# Antibody substitutions at a basic, helical surface of RecX

A surface rich in arginine and lysine poses an awkward chemical problem. Its long, charged side chains are well solvated, and a binder must replace the water it strips from them while also covering the aromatic rings and exposed backbone nearby. An antibody Fv faced such a site among the helices and loops of regulatory protein RecX from Cardiobacterium. All structures and binding outcomes described here were computed, not measured.

Target sequence: MSSSDDARRAIEARCLAALGRREYSRAELAAKLGEFPAEDVAAVLETLAERGWQSDARFAESYLRGHRGYGRLKIRHELEARGIRGELLRETLDSADWFAAAREVYQKKYSAPATTPQERAKRQRFMAQRGFSYEEIQQAMTATQDEA

Starting Fv: VH: QVQLVESGGGVVRPGRSLRLSCAASGFTFSNYKMNWVRQAPGKGLEWVAYIFYSSLLTYYRDSVKGRFTISRDDSKNTLYLQMNSLRTEDTAVYYCARIGDGDDDDDSYYYGMDVWGLGTTVTVSS VL: DIVMTQSPLSLSVTPGEPASISCRSSQSLLLFEDDNSLDWYLQKPGHSPQLLIYLASNRASGVPDRFSGSGSGTEYTLKISRVEAEDVGVYYCMQFVEFPLTFGQGTKLEIK

Predicted structure:
């Protein structure tokens, strides 16, 4: 009784301090609390979610906001790794305009149109490594050329 | 530009009250957890209070618990500190500070208290 | 409450020379086994505090690379590889492992 109560108080204190600093997904917190019995961790995390201290929805939104330099493919992968799935994942990814994001990243990085096929290919690789789709990259590069 | 501006400081006698305000601009205030931190003349930094996204979850240093109330009005982008039963030991410059939540160029979701106000001075003297 | 102890409390440095500031905590600042919940702040004369280092070793935006942080558990160090006149001020460490949040006493850095 007292050992489980002590464990739950320790888990709660760490989680509250962590959540006081930033958002965490439930899966992320659980992974970081491996030194404690899984039953106690699950019970505390359920309570913190019921109280609104922890929210996967707020975590996902905060993650997207903090990683604006990346495209849908990379953000999807990173959210999945942190336990965001299903409808929440879809809603989070659909909340951003990824074509606009691609244009913003491209225009911040490049101030003038590409003048050679080699330069275009280099720029396409940069954008793909950031997780943007082919269609998003092409539109971003075309919008810049229209201005030129 | 991200900015915090405190106001409401002044000179008061012990036992009186003051209400500090912290006006936020240049960011979505409702997304940020906030602190009040104070500094007595010639002394170091001292944390005072913390508020979550909602007024339901707050923490205070022991010496102000029951006398000070931190609150927020997200519709006005404003953080408050209601200070009742003021004591001479509460004399300090009071800063509001936001807890940062990341940067596009950084993999961290925590950024420390990345934005501080200019401070407002509270003097409690008999 | 976690007590944060800085050393030295005052430091006088010749421009261009290195400086080192120590921060010790009364208990571990590992929030989880991999998060060092220790931040460093600088308060220049007449100014508000500004973030220098978060999570023990990460430089805040705009902080020169001559500043570096290191340490784990209960012992942390802020280093300035070559002190400049603009580095004058009071340096504070702070923990965010548990409430109440607590600062060290401060280390005043002056130019010799």
């Amino acid at each position: 009784m007292s050992s489980s109560d002590d464990a739950r108080r320790a888990i709660e204190a760490r989680c509250l301090a962590a959540l006081g600093r930033r958002e965490y997904s439930r899966a992320e917190l659980a992974a970081k609390l491996g030194e404690f019995p899984a039953e106690d961790v699950a019970a505390v995390l359920e309570t913190l979610a019921e109280r609104g201290w922890q929210s996967d929805a707020r975590f996902a939104e905060s993650y997207l906001r903090g990683h604006r330099g990346y495209g849908r493919l990379k953000i999807r992968h990173e959210l999945e790794a942190r336990g965001i799935r299903g409808e929440l994942l879809r809603e989070t990814l659909d909340s951003a305009d990824w074509f606009a994001a691609a244009r913003e990243v491209y225009q911040k990085k490049y101030s003038a149109p590409a003048t050679t096929p080699q330069e275009r290919a280099k720029r396409q690789r940069f954008m793909a490594q950031r997780g943007f789709s082919y269609e998003e990259i092409q539109q971003a590069m075309t919008a810049t050329q229209d201005e030129a | 530009q991200v900015q915090l501006v405190e106001s409401g400081g002044g000179v008061v006698r012990p036992g009186r009250s003051l209400r500090l305000s912290c006006a936020a601009s240049g960011f979505t205030f409702s997304n940020y957890k906030m602190n009040w931190v104070r500094q007595a003349p010639g002394k170091g930094l001292e944390w005072v209070a913390y508020i979550f996204y909602s007024s339901l979850l707050t923490y205070y240093r022991d010496s102000v618990k029951g006398r000070f109330t931190i609150s927020r009005d997200d519709s006005k982008n404003t953080l408050y500190l209601q200070m009742n039963s003021l004591r001479t030991e509460d004399t300090a410059v009071y800063y509001c500070a936001r807890i940062g939540d990341g940067d596009d160029d950084d993999d961290s979701y925590y950024y420390g208290m990345d934005v501080w106000g200019l401070g407002t001075t509270v003097t409690v003297s008999s | 409450d976690i007590v944060m102890t800085q050393s030295p409390l005052s430091l006088s440095v010749t421009p261009g020379e290195p400086a080192s500031i120590s921060c010790r905590s009364s208990q571990s600042l590992l929030l989880f086994e991999d998060d060092n919940s220790l931040d460093w702040y600088l308060q220049k004369p007449g100014h508000s505090p500004q973030l220098l280092i978060y999570l023990a070793s990460n430089r805040a935006s705009g902080v020169p690379d001559r500043f570096s942080g290191s340490g784990s558990g209960t012992e942390y160090t802020l280093k300035i590889s070559r002190v400049e006149a603009e580095d004058v001020g009071v340096y504070y460490c702070m923990q965010f492992v548990e409430f109440p949040l607590t600062f060290g006493q401060g280390t005043k850095l002056e130019i010799k």

Residues were numbered sequentially along each chain, not by an antibody scheme. Each variant was compared with its parent sequence, the best design up to that point.

## Light-chain F96H

Light-chain F96H was expected to be a weaker binder than the starting Fv and was not kept. In CDR-L3, F96 had rested against target G20 and R21. The variant could not be placed reliably on the target, so its contacts were unknown. A smaller, more polar ring may have covered this loop less well, and any positive charge on histidine would have been unwelcome beside arginine.

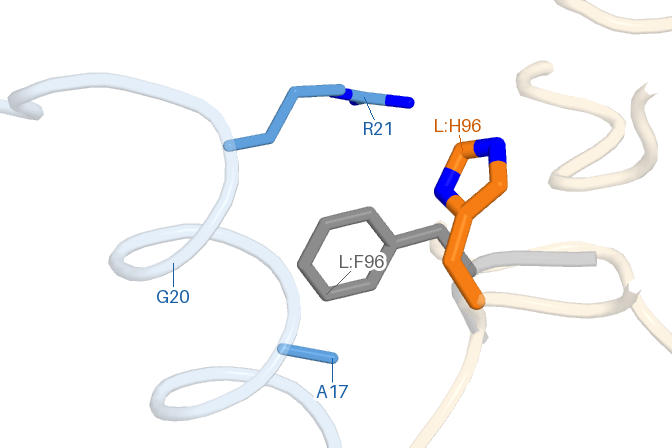
Light-chain F96H near target A17, G20 and R21, with the old side chain in gray, the new one in orange and target residues in blue. These views use one predicted model apiece and draw its polar contacts as dashes; the text goes by what most predictions agree on, which may be fewer bonds.

## Heavy-chain L57W/G100A and light-chain F32Y/F96I

Combining heavy-chain L57W/G100A with light-chain F32Y/F96I was expected to give a far weaker binder, and the parent sequence was retained. Heavy-chain L57 had contacted target W53, while heavy-chain G100 had no consistent partner. Light-chain F32 had nestled among target R14, A18, Y24, L29, K32 and L33, where an added hydroxyl might have been costly to bury. Light-chain F96I removed the ring beside target G20 and R21. No dependable complex emerged, and the effects could not be separated.

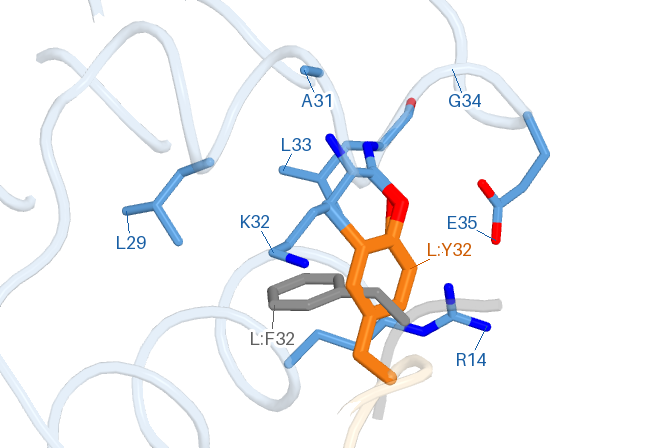
Light-chain F32Y with nearby target residues, including R14, L29, K32 and L33.

## Heavy-chain K33M/D101H and light-chain D34Y/F96Y

The variant with heavy-chain K33M/D101H and light-chain D34Y/F96Y was expected to be a much weaker binder and was discarded. Heavy-chain K33 had hydrogen-bonded to the backbone of target L19. Salt bridges had joined heavy-chain D101 to target R65 and light-chain D34 to target K32. Removing these charges while adding a hydroxyl at light-chain position 96 plausibly spoiled the polar match, although the new binding mode was uncertain.

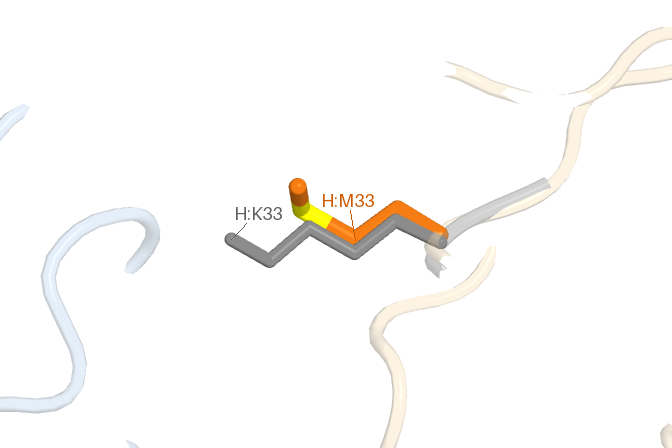
Heavy-chain K33M, with the old binder laid onto the new pose and no target residue close enough to draw.

## Heavy-chain K33Q/L57V/Y110W and light-chain S37W

With heavy-chain K33Q/L57V/Y110W and light-chain S37W, the Fv was expected to be a far weaker binder, so the parent sequence stood. Heavy-chain Y110 had lain against target R21, and light-chain S37 had hydrogen-bonded to it. Tryptophans at both positions may have crowded that arginine. The other substitutions removed the charge near target L19 and shortened the side chain at target W53. Without a reliable model, none could be singled out.

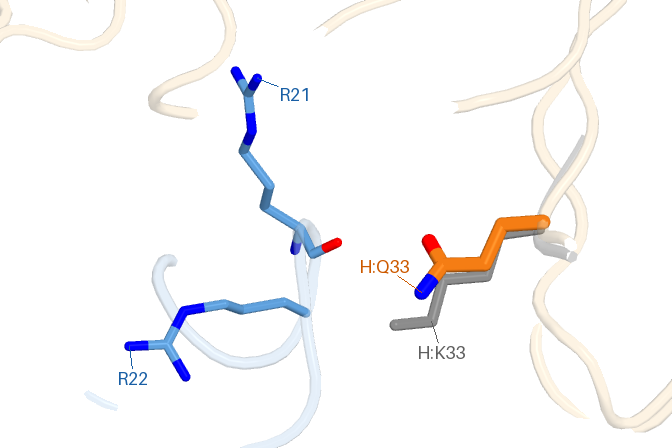
Heavy-chain K33Q near target R21 and R22, with the old binder laid onto the new pose.

## Heavy-chain L57D and light-chain L55D/F99L

Heavy-chain L57D with light-chain L55D/F99L was expected to be a weaker binder and was set aside. Light-chain L55 had only grazed target R21, and light-chain F99 had made no persistent contact. Heavy-chain L57 had offered target W53 a nonpolar surface, which a carboxylate would probably replace poorly. This remained an inference, because the variant's placement was unresolved.

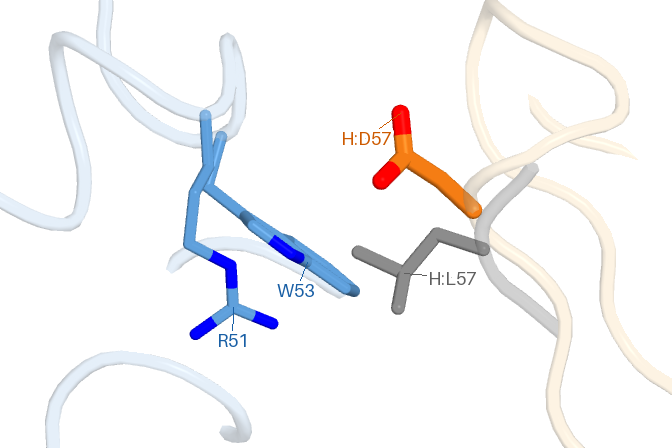
Heavy-chain L57D near target R51 and W53.

## Heavy-chain L57Y

Heavy-chain L57Y was expected to be a stronger binder and became the parent sequence. Like leucine, this CDR-H2 tyrosine lay against target W53, but it also hydrogen-bonded to the backbone of target R51. Elsewhere, light-chain L31 lost contact with target R21. The gain belonged to this single substitution, probably because tyrosine paired a ring suited to tryptophan with a hydroxyl able to reach the backbone.

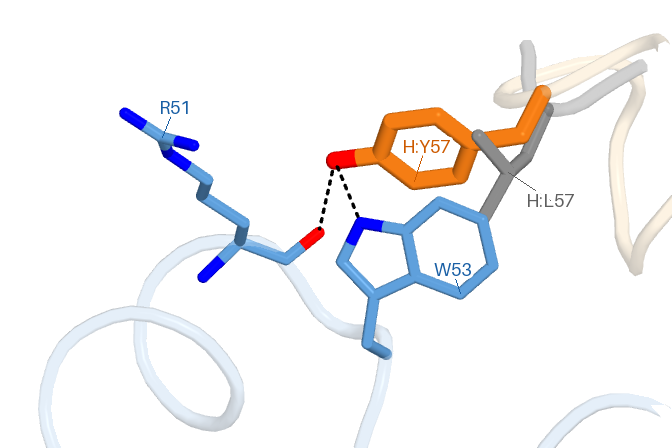
Heavy-chain L57Y near target R51 and W53.

## Heavy-chain D104S and light-chain S37E

Adding heavy-chain D104S and light-chain S37E was expected to produce a stronger binder, and both were carried forward. In CDR-L1, glutamate turned the hydrogen bond to target R21 into a salt bridge. In CDR-H3, D104 had only brushed target R68, whereas serine settled against it and formed a backbone-to-backbone hydrogen bond with target G66. Heavy-chain K33 also gained a hydrogen bond to the backbone of target R21. Charge pairing, a closer loop fit or both could have explained the gain.

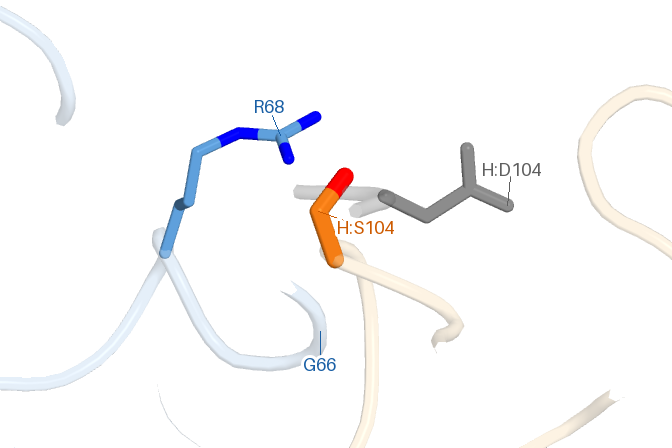
Heavy-chain D104S near target G66 and R68, with the old binder laid onto the new pose.

## Heavy-chain Y53I/D106S and light-chain E98Q

The heavy-chain Y53I/D106S and light-chain E98Q variant was expected to be a stronger binder and replaced the parent sequence. Isoleucine kept the contact with target R58 but gave up tyrosine's packing and hydrogen bond with target E23. Heavy-chain K33 now formed a salt bridge with that glutamate and lay along target G20 and R21, losing its backbone hydrogen bonds. A hydrogen bond from heavy-chain Y57 to target W53 also disappeared.

Removing the tyrosine may have freed target E23 for a charged partner, though this was not tested alone. Heavy-chain position 106 moved from marginal contact with target H67 and Y70 to marginal contact with target K108, and light-chain position 98 remained without a steady partner.

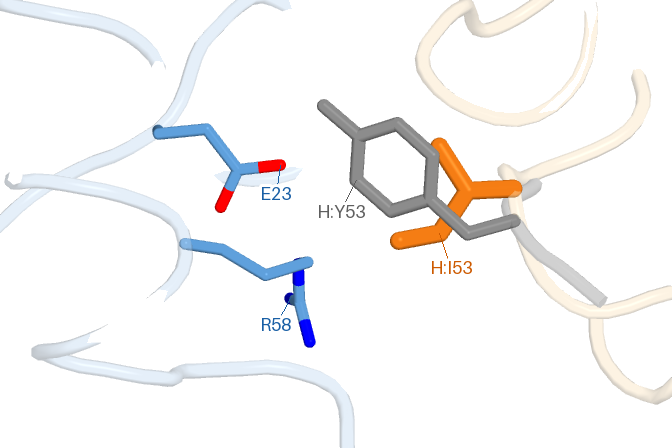
Heavy-chain Y53I near target E23 and R58.

## Heavy-chain G100W/Y111Q and light-chain E33N

Heavy-chain G100W/Y111Q with light-chain E33N was expected to be a weaker binder and was not adopted. Heavy-chain Y111 had covered target R21 and R22 and made a backbone hydrogen bond to R21, which glutamine scarcely reached. The new tryptophan only skimmed target R21, S62 and R65. Light-chain E33N removed a like charge near target E35, and gains elsewhere included a salt bridge from heavy-chain D105 to target K108. Loss of the tyrosine may have outweighed these changes.

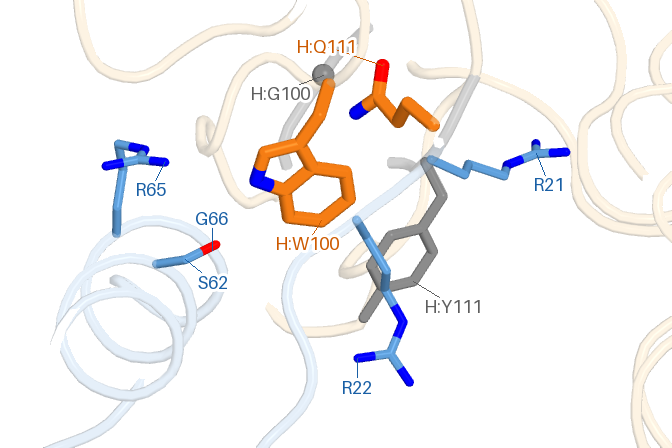
Heavy-chain G100W/Y111Q near target R21, R22, S62, R65 and G66.

## Heavy-chain D101G and light-chain Y54L

After heavy-chain D101G and light-chain Y54L, the Fv was expected to be a comparable binder, and the parent sequence stayed in place. Glycine gave up a hydrogen bond to target S62 and a salt bridge with target R65, and light-chain D34 lost its bridge to target K32. Heavy-chain Y111 picked up a hydrogen bond to target S62, while light-chain position 54 stayed at the fringe of target R21. The lost bridges either contributed little or were compensated.

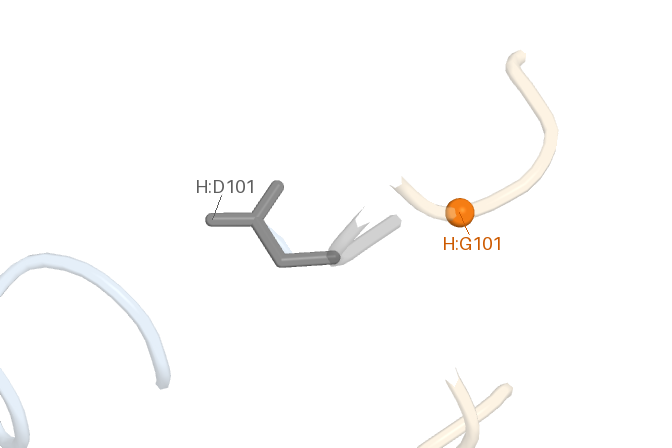
Heavy-chain D101G, with the old binder laid onto the new pose and no target residue close enough to draw.

## Heavy-chain I53L and light-chain D35I/D39P/F96G

Together, heavy-chain I53L and light-chain D35I/D39P/F96G were expected to yield a far weaker binder and were dropped. Light-chain D35 and D39 had formed salt bridges with target K32 and R21, respectively, and heavy-chain I53 had touched target R58. No trustworthy complex was obtained. Taking both an acid and the light-chain F96 ring away from target R21 was a plausible cause, and proline may also have distorted CDR-L1.

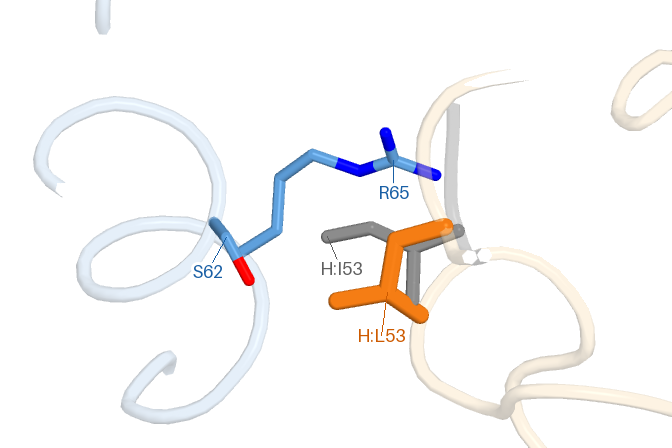
Heavy-chain I53L near target S62 and R65, with the old binder laid onto the new pose.

## Heavy-chain N31S/K33N/S104N

Heavy-chain N31S/K33N/S104N was expected to be a much weaker binder, leaving the parent sequence unchanged. Heavy-chain N33 hydrogen-bonded to the backbone of target L19 and G20 but lacked lysine's packing and its salt bridge with target E23. Heavy-chain position 31 traded packing against target R65 for a backbone hydrogen bond, and heavy-chain N104 drew closer to target R68 and G69. The lost positive charge was the likeliest cause, but with several contacts gained, the model did not fully explain so large a decline.

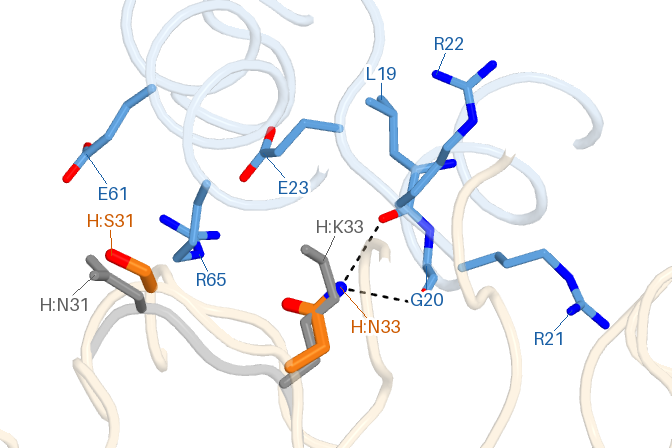
Heavy-chain N31S/K33N near target L19 through E23, E61 and R65.

## Heavy-chain Y59S and light-chain F32I

Pairing heavy-chain Y59S with light-chain F32I was expected to give a weaker binder, and neither was retained. Serine lost tyrosine's contact with target W53. Isoleucine still met target Y24 and K32 but no longer reached A18 or L33. Other losses included the hydrogen bond from heavy-chain Y57 to target R51. Both smaller side chains apparently left nonpolar surface uncovered, and either could have been responsible.

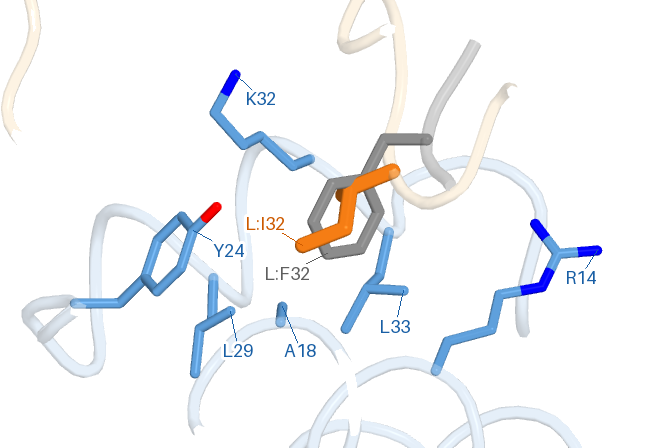
Light-chain F32I near target R14, A18, Y24, L29, K32 and L33.

## Heavy-chain K33R/D101E and light-chain V97A/F99W

The variant carrying heavy-chain K33R/D101E and light-chain V97A/F99W was expected to be a stronger binder and became the parent sequence. Arginine preserved lysine's packing and its salt bridge with target E23, added contact with target R22, and hydrogen-bonded to the backbone of target L19, G20 and R22. Its broad guanidinium group could evidently serve the acid and the backbone at once.

Light-chain W99 hydrogen-bonded to the backbone of target L16, presumably through the indole NH that phenylalanine lacks. Heavy-chain E101 kept aspartate's bonds to target S62 and R65 and also lay against R65, while light-chain position 97 remained peripheral to target A17. The arginine's contacts changed most, but its contribution was not isolated.

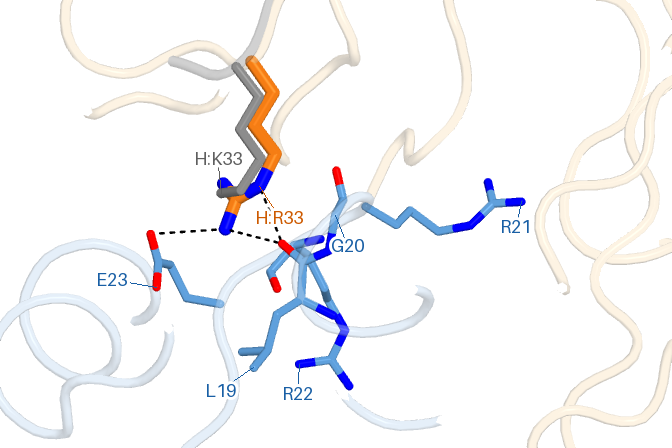
Heavy-chain K33R near target L19, G20, R21, R22 and E23.

## Heavy-chain F52I/Y59R/Y111L and light-chain F32G

With heavy-chain F52I/Y59R/Y111L and light-chain F32G, the Fv was expected to be a weaker binder, and the parent sequence was kept. Each substitution removed an aromatic ring. Heavy-chain F52 had covered target W53 and R58, heavy-chain Y59 had met target W53, and heavy-chain Y111 had spanned target R21 and R22. Light-chain F32 had occupied the patch around target Y24. Every replacement made only glancing contact, so lost packing was the probable explanation.

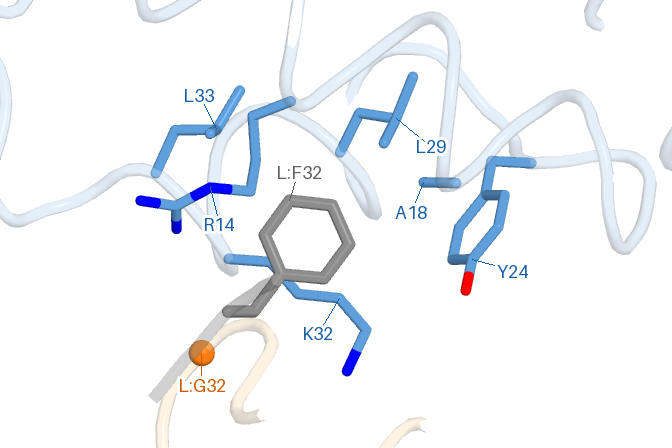
Light-chain F32G near target R14, A18, Y24, L29, K32 and L33.

## The resulting design and the target's preferences

The best design carried heavy-chain K33R/Y53I/L57Y/D101E/D104S/D106S and light-chain S37E/V97A/E98Q/F99W. It was expected to be a far stronger binder than the starting Fv, and its interface was modelled with confidence.

Final Fv: VH: QVQLVESGGGVVRPGRSLRLSCAASGFTFSNYRMNWVRQAPGKGLEWVAYIFISSLYTYYRDSVKGRFTISRDDSKNTLYLQMNSLRTEDTAVYYCARIGEGDSDSDSYYYGMDVWGLGTTVTVSS VL: DIVMTQSPLSLSVTPGEPASISCRSSQSLLLFEDDNELDWYLQKPGHSPQLLIYLASNRASGVPDRFSGSGSGTEYTLKISRVEAEDVGVYYCMQFAQWPLTFGQGTKLEIK

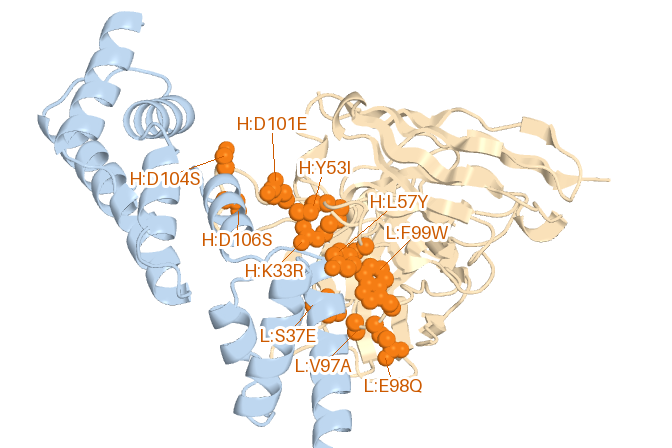
The whole final complex, with the target in pale blue, the binder in pale orange and side chains that differ from the start as orange spheres.

The predictions favored close engagement of the target segment from L19 to E23. At heavy-chain position 33, this meant a long, positive side chain, with arginine reaching both target E23 and the backbone, alongside isoleucine at heavy-chain position 53. Around target R21, it meant acids at light-chain positions 37 and 39 and rings at light-chain 96 and heavy-chain 111. Aromatic residues were also favored on the flanks: heavy-chain F52, Y57 and Y59 at target W53, light-chain F32 near target Y24, and light-chain W99 at the backbone of target L16.

The predictions argued against neutral residues at heavy-chain position 33, replacing light-chain F96, or trading these rings for smaller side chains. Not every salt bridge appeared necessary, as the one to target R65 was lost without net predicted cost. Only heavy-chain L57Y and light-chain F96H were examined alone, so the other preferences were inferred from combined substitutions.